# Shaping a minibinder for a ferric uptake regulator

An arginine projects from a helix of the target, a bacterial ferric uptake regulator of the Fur family. Our starting design, an 85-residue minibinder, meets it with a valine and two acidic side chains.

The target: MRKEYSTKSRKIILEYMENNKDKHFTAADINDYLSKNNISINLATVYRNLDKYTEEGLLMKYKSLDGKSFLYQFINKDSKCFNHLHMQCKNCGKIIHMECDFMEDISTHLYNHHGFKLSCDGSVLMGICKECERNL

The starting binder: SMSVDEVFEKVKALLEKDGVKIPPEKIYQVVEELKRKYPTEEALRKFVYDEDKHEDEIAAMGKKFGMTYEDVMNVADYWNLVILQ

Backbone model:
């Protein structure tokens, strides 16, 4: 029973992460999902699992737009584009994932021309998305 | 390093904020036991991260203090949350 309970809690959090692979999420997002589905897993347990999986290299962790919370995203180890940049719109807050075929070019340029080795662990380009710019 | 009393007060406050109902005397007993066994923040974080390796110990603590396995882990998880802040 206790081993089954521990495995169930872990499975539910992992299932949420797998169903949200292509986007970022917060601890609050998971907590809201759990509450909506009447699943009794406390917020501290959610943070424990998020921190554990970040330390194990399963998740990326980076700051939210307002700096008040952390964003997490599942690292797909089978993807060619394991390390890529994120772009966030300052106006609407949406996250845009940069396509993989340009990442080598960007990384090479930064290194060769600016002497800067790009780190993908939490790097976010801030700007204004095309849709928000058109509606100004 | 935080004392048992300091940890207890912070953990109790966070548990109350989140509506987790554990009698304060049982919170204190778990904090005291864990502080004795895992006296550094690093040791406690490892205990919490390695829960699957400590399941018998956690269950024994629950039996000793009249708590569910879940509530023992809630105290430990909220202590870990205090450390992370």
């Amino acid at each position: 029973m206790r081993k089954e309970y521990s495995t169930k809690s872990r499975k539910i959090i992992l299932e949420y992460m797998e169903n949200n692979k292509d986007k970022h999420f917060t601890a609050a997002d998971i907590n809201d999902y759990l509450s909506k589905n009447n699943i009794s897993i406390n917020l501290a347990t959610v943070y424990r699992n998020l921190d554990k999986y970040t330390e194990e290299g399963l998740l990326m962790k980076y700051k939210s737009l307002d700096g008040k919370s952390f964003l997490y995203q599942f690292i797909n180890k089978d993807s060619k584009c394991f390390n890529h940049l994120h772009m966030q719109c300052k106006n609407c807050g949406k996250i845009i994932h940069m396509e993989c075929d340009f990442m080598e070019d960007i990384s090479t340029h930064l290194y060769n021309h600016h002497g800067f080795k790009l780190s993908c662990d939490g790097s976010v380009l801030m700007g204004i998305c095309k849709e928000c710019e058109r509606n100004l | 390093s935080m004392s048992v009393d300091e940890v207890f007060e912070k953990v109790k406050a966070l548990l109350e904020k989140d509506g987790v109902k554990i009698p304060p005397e049982k919170i204190y007993q778990v904090v005291e036991e864990l502080k004795r066994k895992y006296p550094t923040e690093e040791a406690l974080r490892k205990f919490v991260y390695d829960e699957d390796k400590h399941e018998d110990e956690i269950a024994a603590m629950g039996k000793k203090f009249g708590m569910t396995y879940e509530d023992v882990m809630n105290v430990a998880d909220y202590w870990n949350l205090v450390i992370l802040q």

All structures and binding outcomes here are computer predictions, not measurements. Each mutant is built on the best design so far, the template, and compared with it. Residues belong to the binder unless marked as the target's.

## 1. V20W, D56W and N74K

Loop residue Val20 grazes target Asn42, Asn74 hydrogen-bonds to it, and Asp56 forms a salt bridge with target Arg2. What is the verdict on changing all three?

Detrimental, by prediction. No reliable pose emerges, so the contacts cannot say which change is responsible.

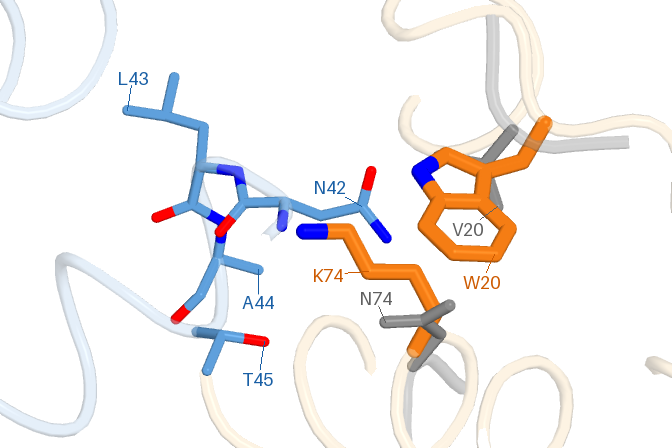
N74K and V20W laid onto the template's pose near target Asn42, with old side chains gray, new ones orange and target residues blue. Throughout, dashed lines are the polar contacts of just the one model drawn; the description keeps to bonds found in a majority of the models.

## 2. Y49N

Tyr49, in helix 3, rests against target Asp51 and Lys52. Which way does asparagine move binding?

Neither way, in the prediction, and the template stays. The mutant's pose is uncertain, leaving its contacts unknown.

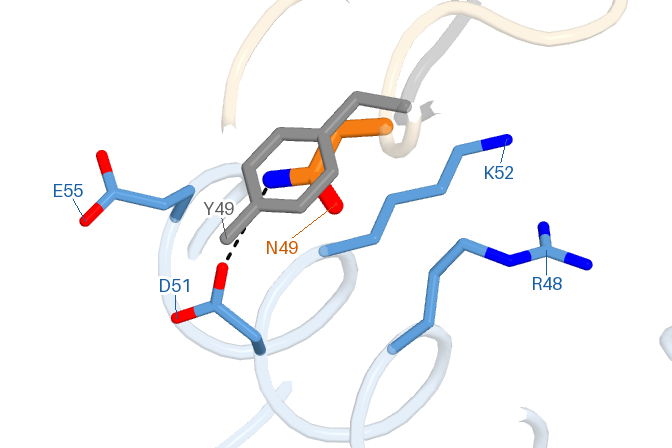
Y49N beside target Asp51 and Lys52.

## 3. K46R and G62A

Neither Lys46 in helix 3 nor Gly62 in helix 4 touches the target steadily. How do these changes affect affinity?

Predicted affinity increases, making this the template. Arg46 forms a salt bridge with target Glu55, while Ala62 makes no steady contact. Either the bridge or alanine's preference for helices could be helping.

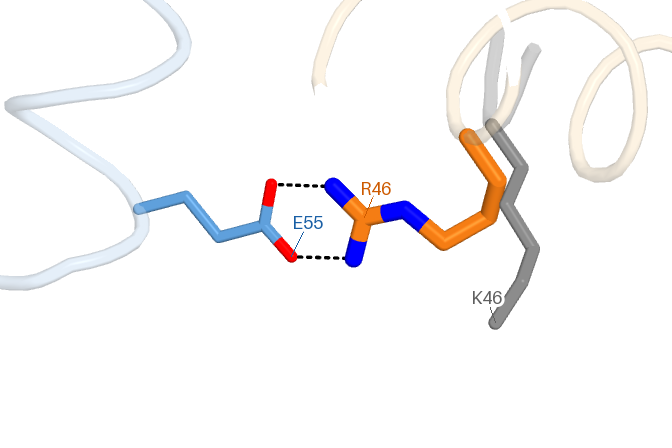
K46R beside target Glu55.

## 4. Y49D and D77S

Tyr49 now touches target Arg48, Asp51, Lys52 and Glu55. Asp77, in helix 5, pairs with target Arg48 and hydrogen-bonds to target Thr45. Is this mutant stickier?

No, it is predicted to be far less sticky, with no dependable pose. Asp49 may repel the target's acids, and serine cannot keep the salt bridge.

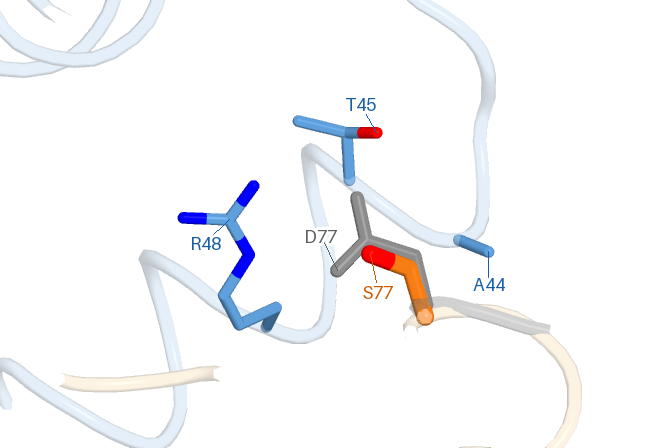
D77S laid onto the template's pose near target Ala44, Thr45 and Arg48.

## 5. E70L

Glu70, in helix 5, lies against target Tyr5. Would you expect leucine to help?

No, it is expected to hinder engagement. Leu70 still touches the ring, but Tyr49 loses contact with target Arg48. Perhaps position 70 prefers a polar side chain.

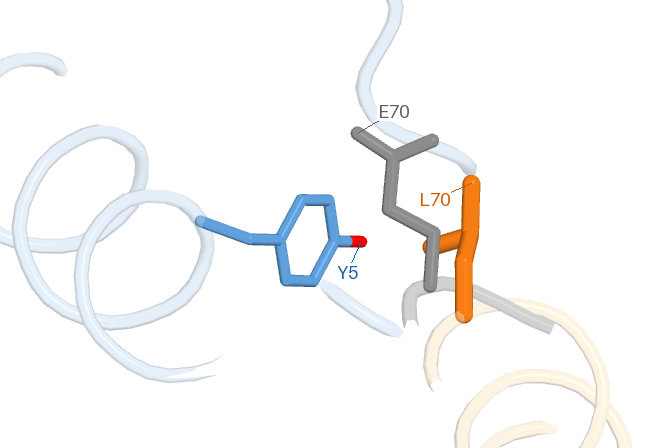
E70L beside target Tyr5.

## 6. M73A and L81M

In helix 5, Met73 brushes target Arg48, and Leu81 sits against target Ala44 and Tyr47. Does the mutant bind more or less avidly?

Less avidly, the model suggests. Met81 additionally reaches target Leu43 and contacts appear elsewhere, but Tyr49 loses its packing against target Arg48 and its backbone hydrogen bond with target Lys52. Those losses may outweigh the gains.

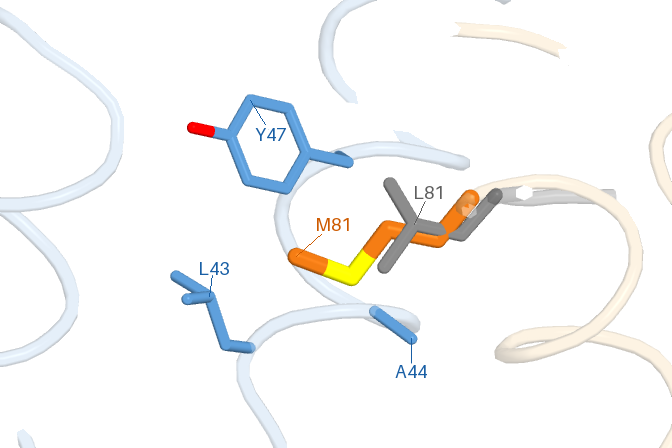
L81M beside target Leu43, Ala44 and Tyr47.

## 7. V48A, D52R and Y69L

Val48 leans on target Arg48, Asp52 skims target Arg10, and Tyr69 lies against target Arg2. What is the verdict here?

The computed effect is detrimental, and the pose is unresolved. Smaller side chains may sacrifice packing, and Arg52 may be repelled by basic neighbors on the target.

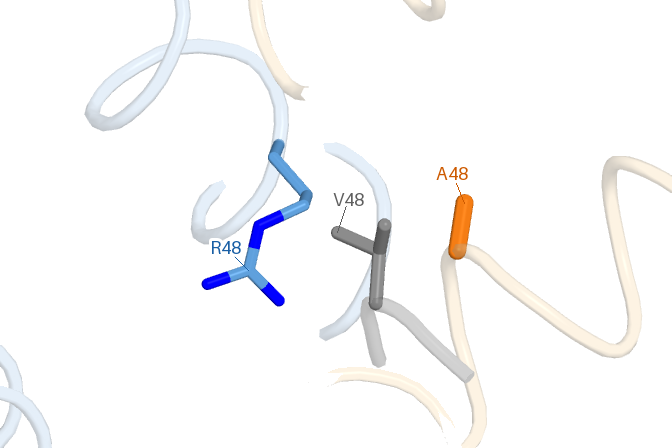
V48A beside target Arg48.

## 8. N80H

Asn80, in helix 5, only just reaches target Arg48. In which direction does histidine shift binding?

Upward, by prediction, and the change is kept. His80 merely grazes target Arg48 and Asp51, but Asp56 regains its bridge to target Arg2 and Tyr69 meets target Tyr5. The benefit may be indirect.

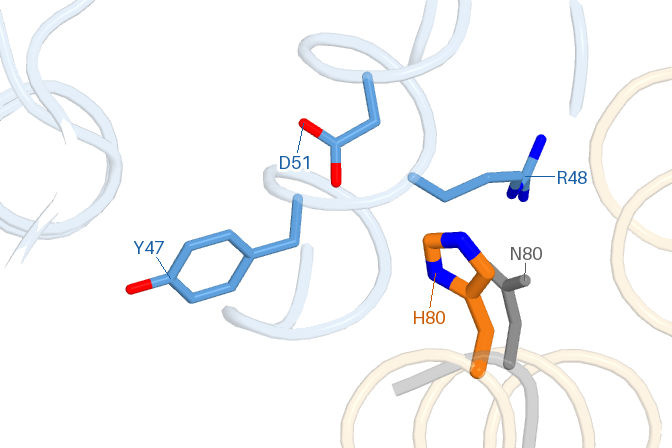
N80H beside target Tyr47, Arg48 and Asp51.

## 9. L81P

Leu81 covers target Ala44 and Tyr47. What does proline do to affinity?

Predicted affinity falls sharply, and no trustworthy pose remains. Proline lacks the backbone hydrogen that helical bonding needs, so it probably distorts helix 5 besides removing leucine's hydrophobic contact.

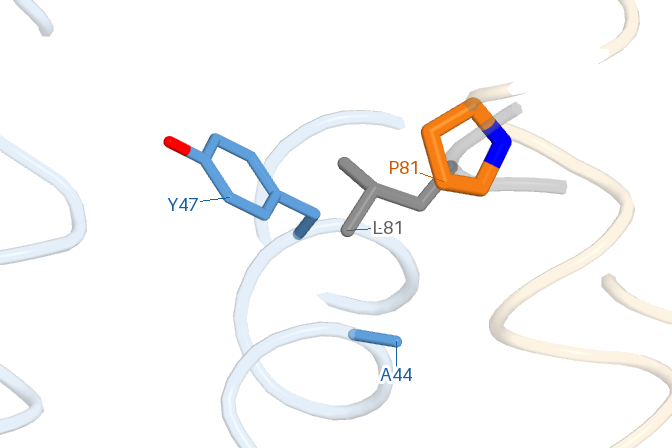
L81P beside target Ala44 and Tyr47.

## 10. Y49H

Tyr49 lies across target Arg48, Asp51, Lys52 and Glu55. Does histidine make the binder stickier?

Yes, stickier in the model, and this becomes the template. His49 hydrogen-bonds to target Asp51 and Glu55, and Arg45 gains salt bridges to both. The compact polar ring seems to suit this acidic patch, even though Glu51 loses its bridge to target Arg48 and Glu42 sits near the like-charged target Glu55.

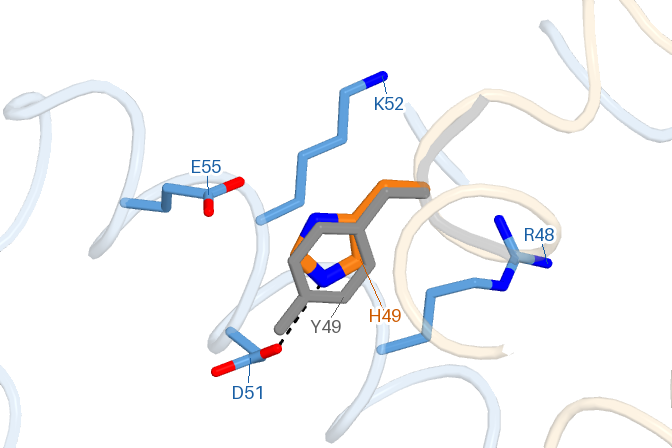
Y49H beside target Asp51, Lys52 and Glu55.

## 11. A43E, R46E and E70Q

Ala43, in helix 3, has no steady target contact, Arg46 pairs with target Glu55, and Glu70 touches target Tyr5. Should these changes help engagement?

Yes, they are predicted to help, and all three carry forward. Neither new glutamate holds the target steadily, so the Arg46 bridge appears dispensable here, while Gln70 stays against target Tyr5. Glu51 recovers its bridge to target Arg48, and Asp52 gains one to target Lys3. A more negative binder may suit this largely basic site, though no single change can take the credit.

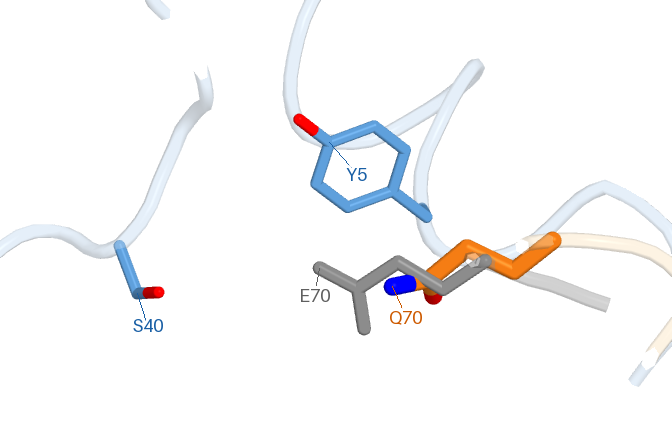
E70Q beside target Tyr5 and Ser40.

## 12. D18M and Y69Q

Asp18, in helix 1, brushes target Leu43, while Tyr69, in helix 5, rests on target Arg2 and Lys3. Is binding more or less avid afterward?

Far less avid, by prediction. Met18 remains peripheral, and Gln69 keeps only target Arg2. New salt bridges form elsewhere, but Glu51 and Asp52 also let go of target Lys3, which may explain the drop.

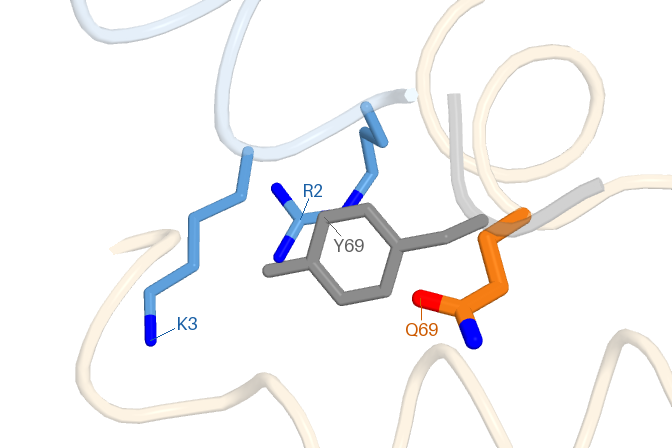
Y69Q beside target Arg2 and Lys3.

## 13. E55K

The binder's own Glu55, in helix 4, forms salt bridges with target Arg2 and Lys3. What is the verdict on lysine?

Strongly detrimental in the model. Lys55 finds no steady contact, and Asp52 and Asp56 lose their bridges too. A positive charge probably repels the target's basic N-terminal segment.

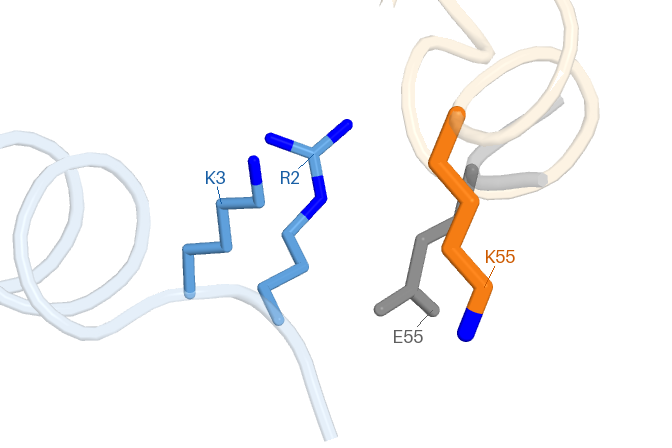
E55K beside target Arg2 and Lys3.

## 14. E55R and L84M

Glu55 holds that same basic pair, while Leu84, in helix 5, touches target Tyr47 and Asp51. Which way does binding go?

Predicted binding goes steeply downward. Met84 keeps leucine's contacts, but Arg55 puts positive charge near target Lys3, and the neighboring bridges vanish again. The resemblance to E55K suggests charge reversal is the cause.

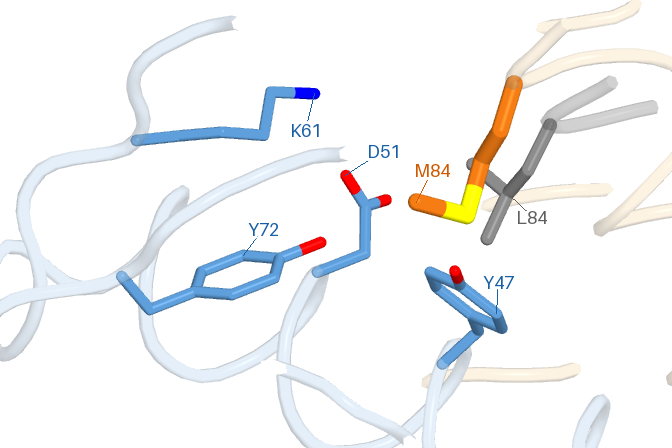
L84M beside target Tyr47 and Asp51.

## 15. Y69Q and H80Y

Tyr69 contacts target Arg2 and Lys3, while His80 now rests on target Arg48 and hydrogen-bonds to target Asp51. What happens to affinity?

Computed affinity decreases greatly. Tyr80 preserves histidine's contacts, and Gln69 hydrogen-bonds to target Arg2 but misses target Lys3. Arg45 and His49 lose their bonds to target Asp51. Both Y69Q mutants fare badly, hinting that the ring matters, though neither isolates it.

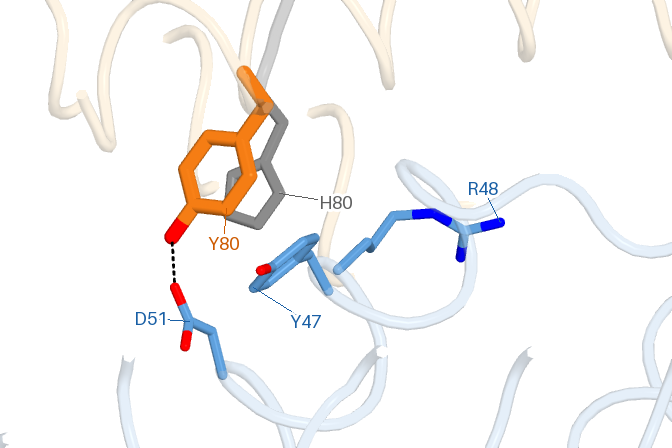
H80Y beside target Tyr47, Arg48 and Asp51.

## 16. R45H, H49D and D56W

Arg45 and His49 bond to target Asp51 and Glu55, and Asp56 pairs with target Arg2. Do these changes make a stickier binder?

No, a far less sticky one is predicted, without a credible pose. The changes probably undo charge pairing at both patches, with Asp49 facing other acids.

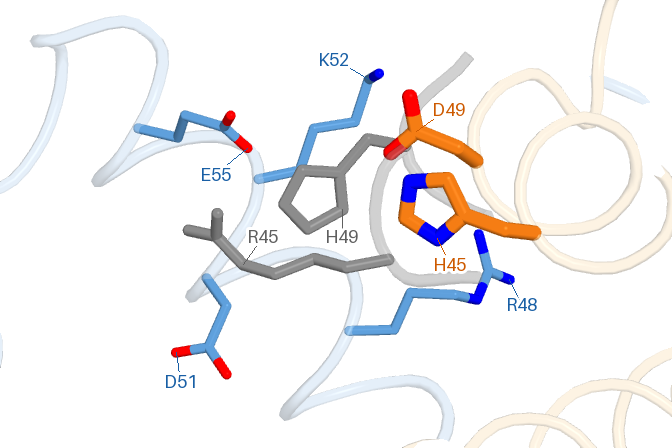
H49D and R45H beside target Asp51, Lys52 and Glu55.

## 17. A59W

Ala59, in helix 4, sits against target Arg2. Would you expect tryptophan to help?

No, the model expects it to hinder. Trp59 still touches the arginine, but Asp56 loses its bridge there and Glu51 leaves target Lys3. The bulky ring may crowd this segment.

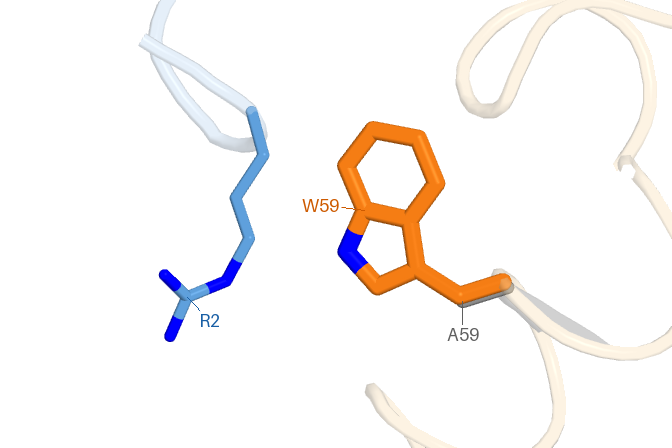
A59W beside target Arg2.

## 18. E51G and D56Q

In helix 4, Glu51 touches target Lys3, hydrogen-bonds to target Ser6 and pairs with target Arg48, while Asp56 pairs with target Arg2. Does this mutant bind more or less avidly?

Much less avidly, as modelled. Neither replacement makes steady contact, and Arg45 and Asp52 each lose a bridge. The missing charges are a likely cause, and glycine may also loosen the helix.

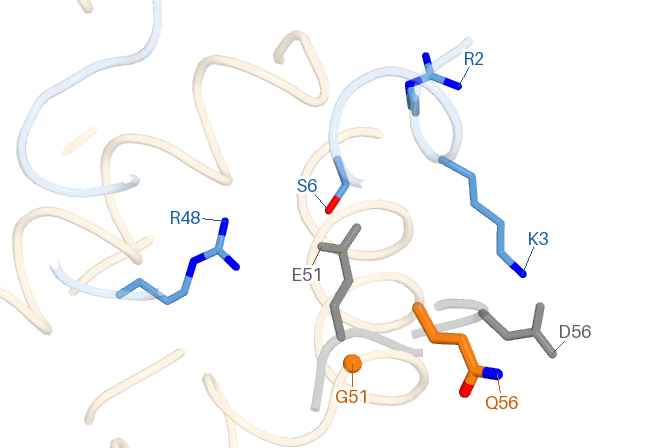
E51G and D56Q beside target Arg2, Lys3, Ser6 and Arg48.

## 19. D56W

Asp56 bridges to target Arg2. What is the verdict on this change alone?

Highly detrimental, by prediction. Trp56 makes no lasting contact, Ala59 loses target Arg2, and Tyr69 loses target Lys3. The aspartate probably positions this segment for its neighbors.

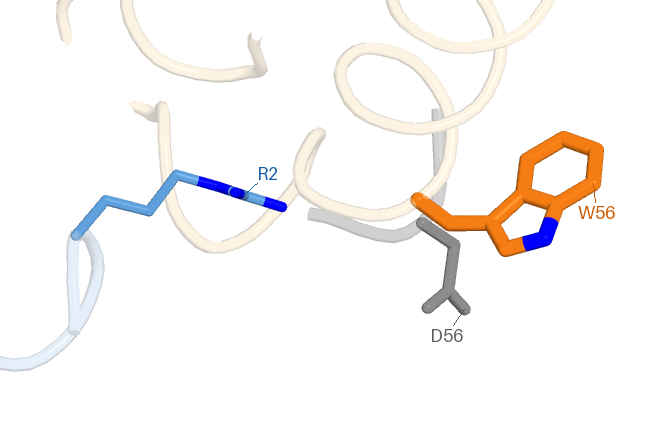
D56W beside target Arg2.

## What this target wants

The best design is mutant 11, predicted to bind far better than the start. It carries A43E, K46E, Y49H, G62A, E70Q and N80H.

Its sequence: SMSVDEVFEKVKALLEKDGVKIPPEKIYQVVEELKRKYPTEEELREFVHDEDKHEDEIAAMAKKFGMTYQDVMNVADYWHLVILQ

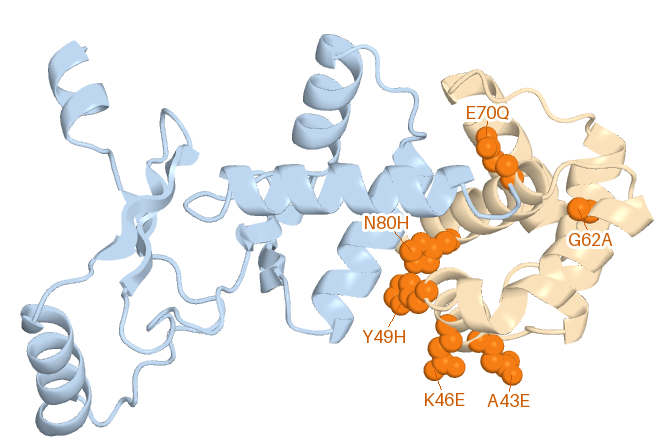
The final complex, with the target pale blue, the binder pale orange and side chains that differ from the start as orange spheres.

The predictions favor acids facing the target's basic residues: Asp52, Glu55 and Asp56 for target Arg2 and Lys3, and Glu51 and Asp77 for target Arg48. The evidence is clearest at positions 55 and 56, each changed alone. Opposite target Asp51 and Glu55, they favor a hydrogen-bonding His49 supported by Arg45.

For packing, the favored design keeps a small Ala59, an aromatic Tyr69 and a polar Gln70 along the target's N-terminal segment, with hydrophobic Leu81 against target Ala44 and Tyr47. The predictions argue against positive charge at binder position 55, tryptophan at 56 or 59, leucine at 70, proline at 81 and, less certainly, an acid at 49.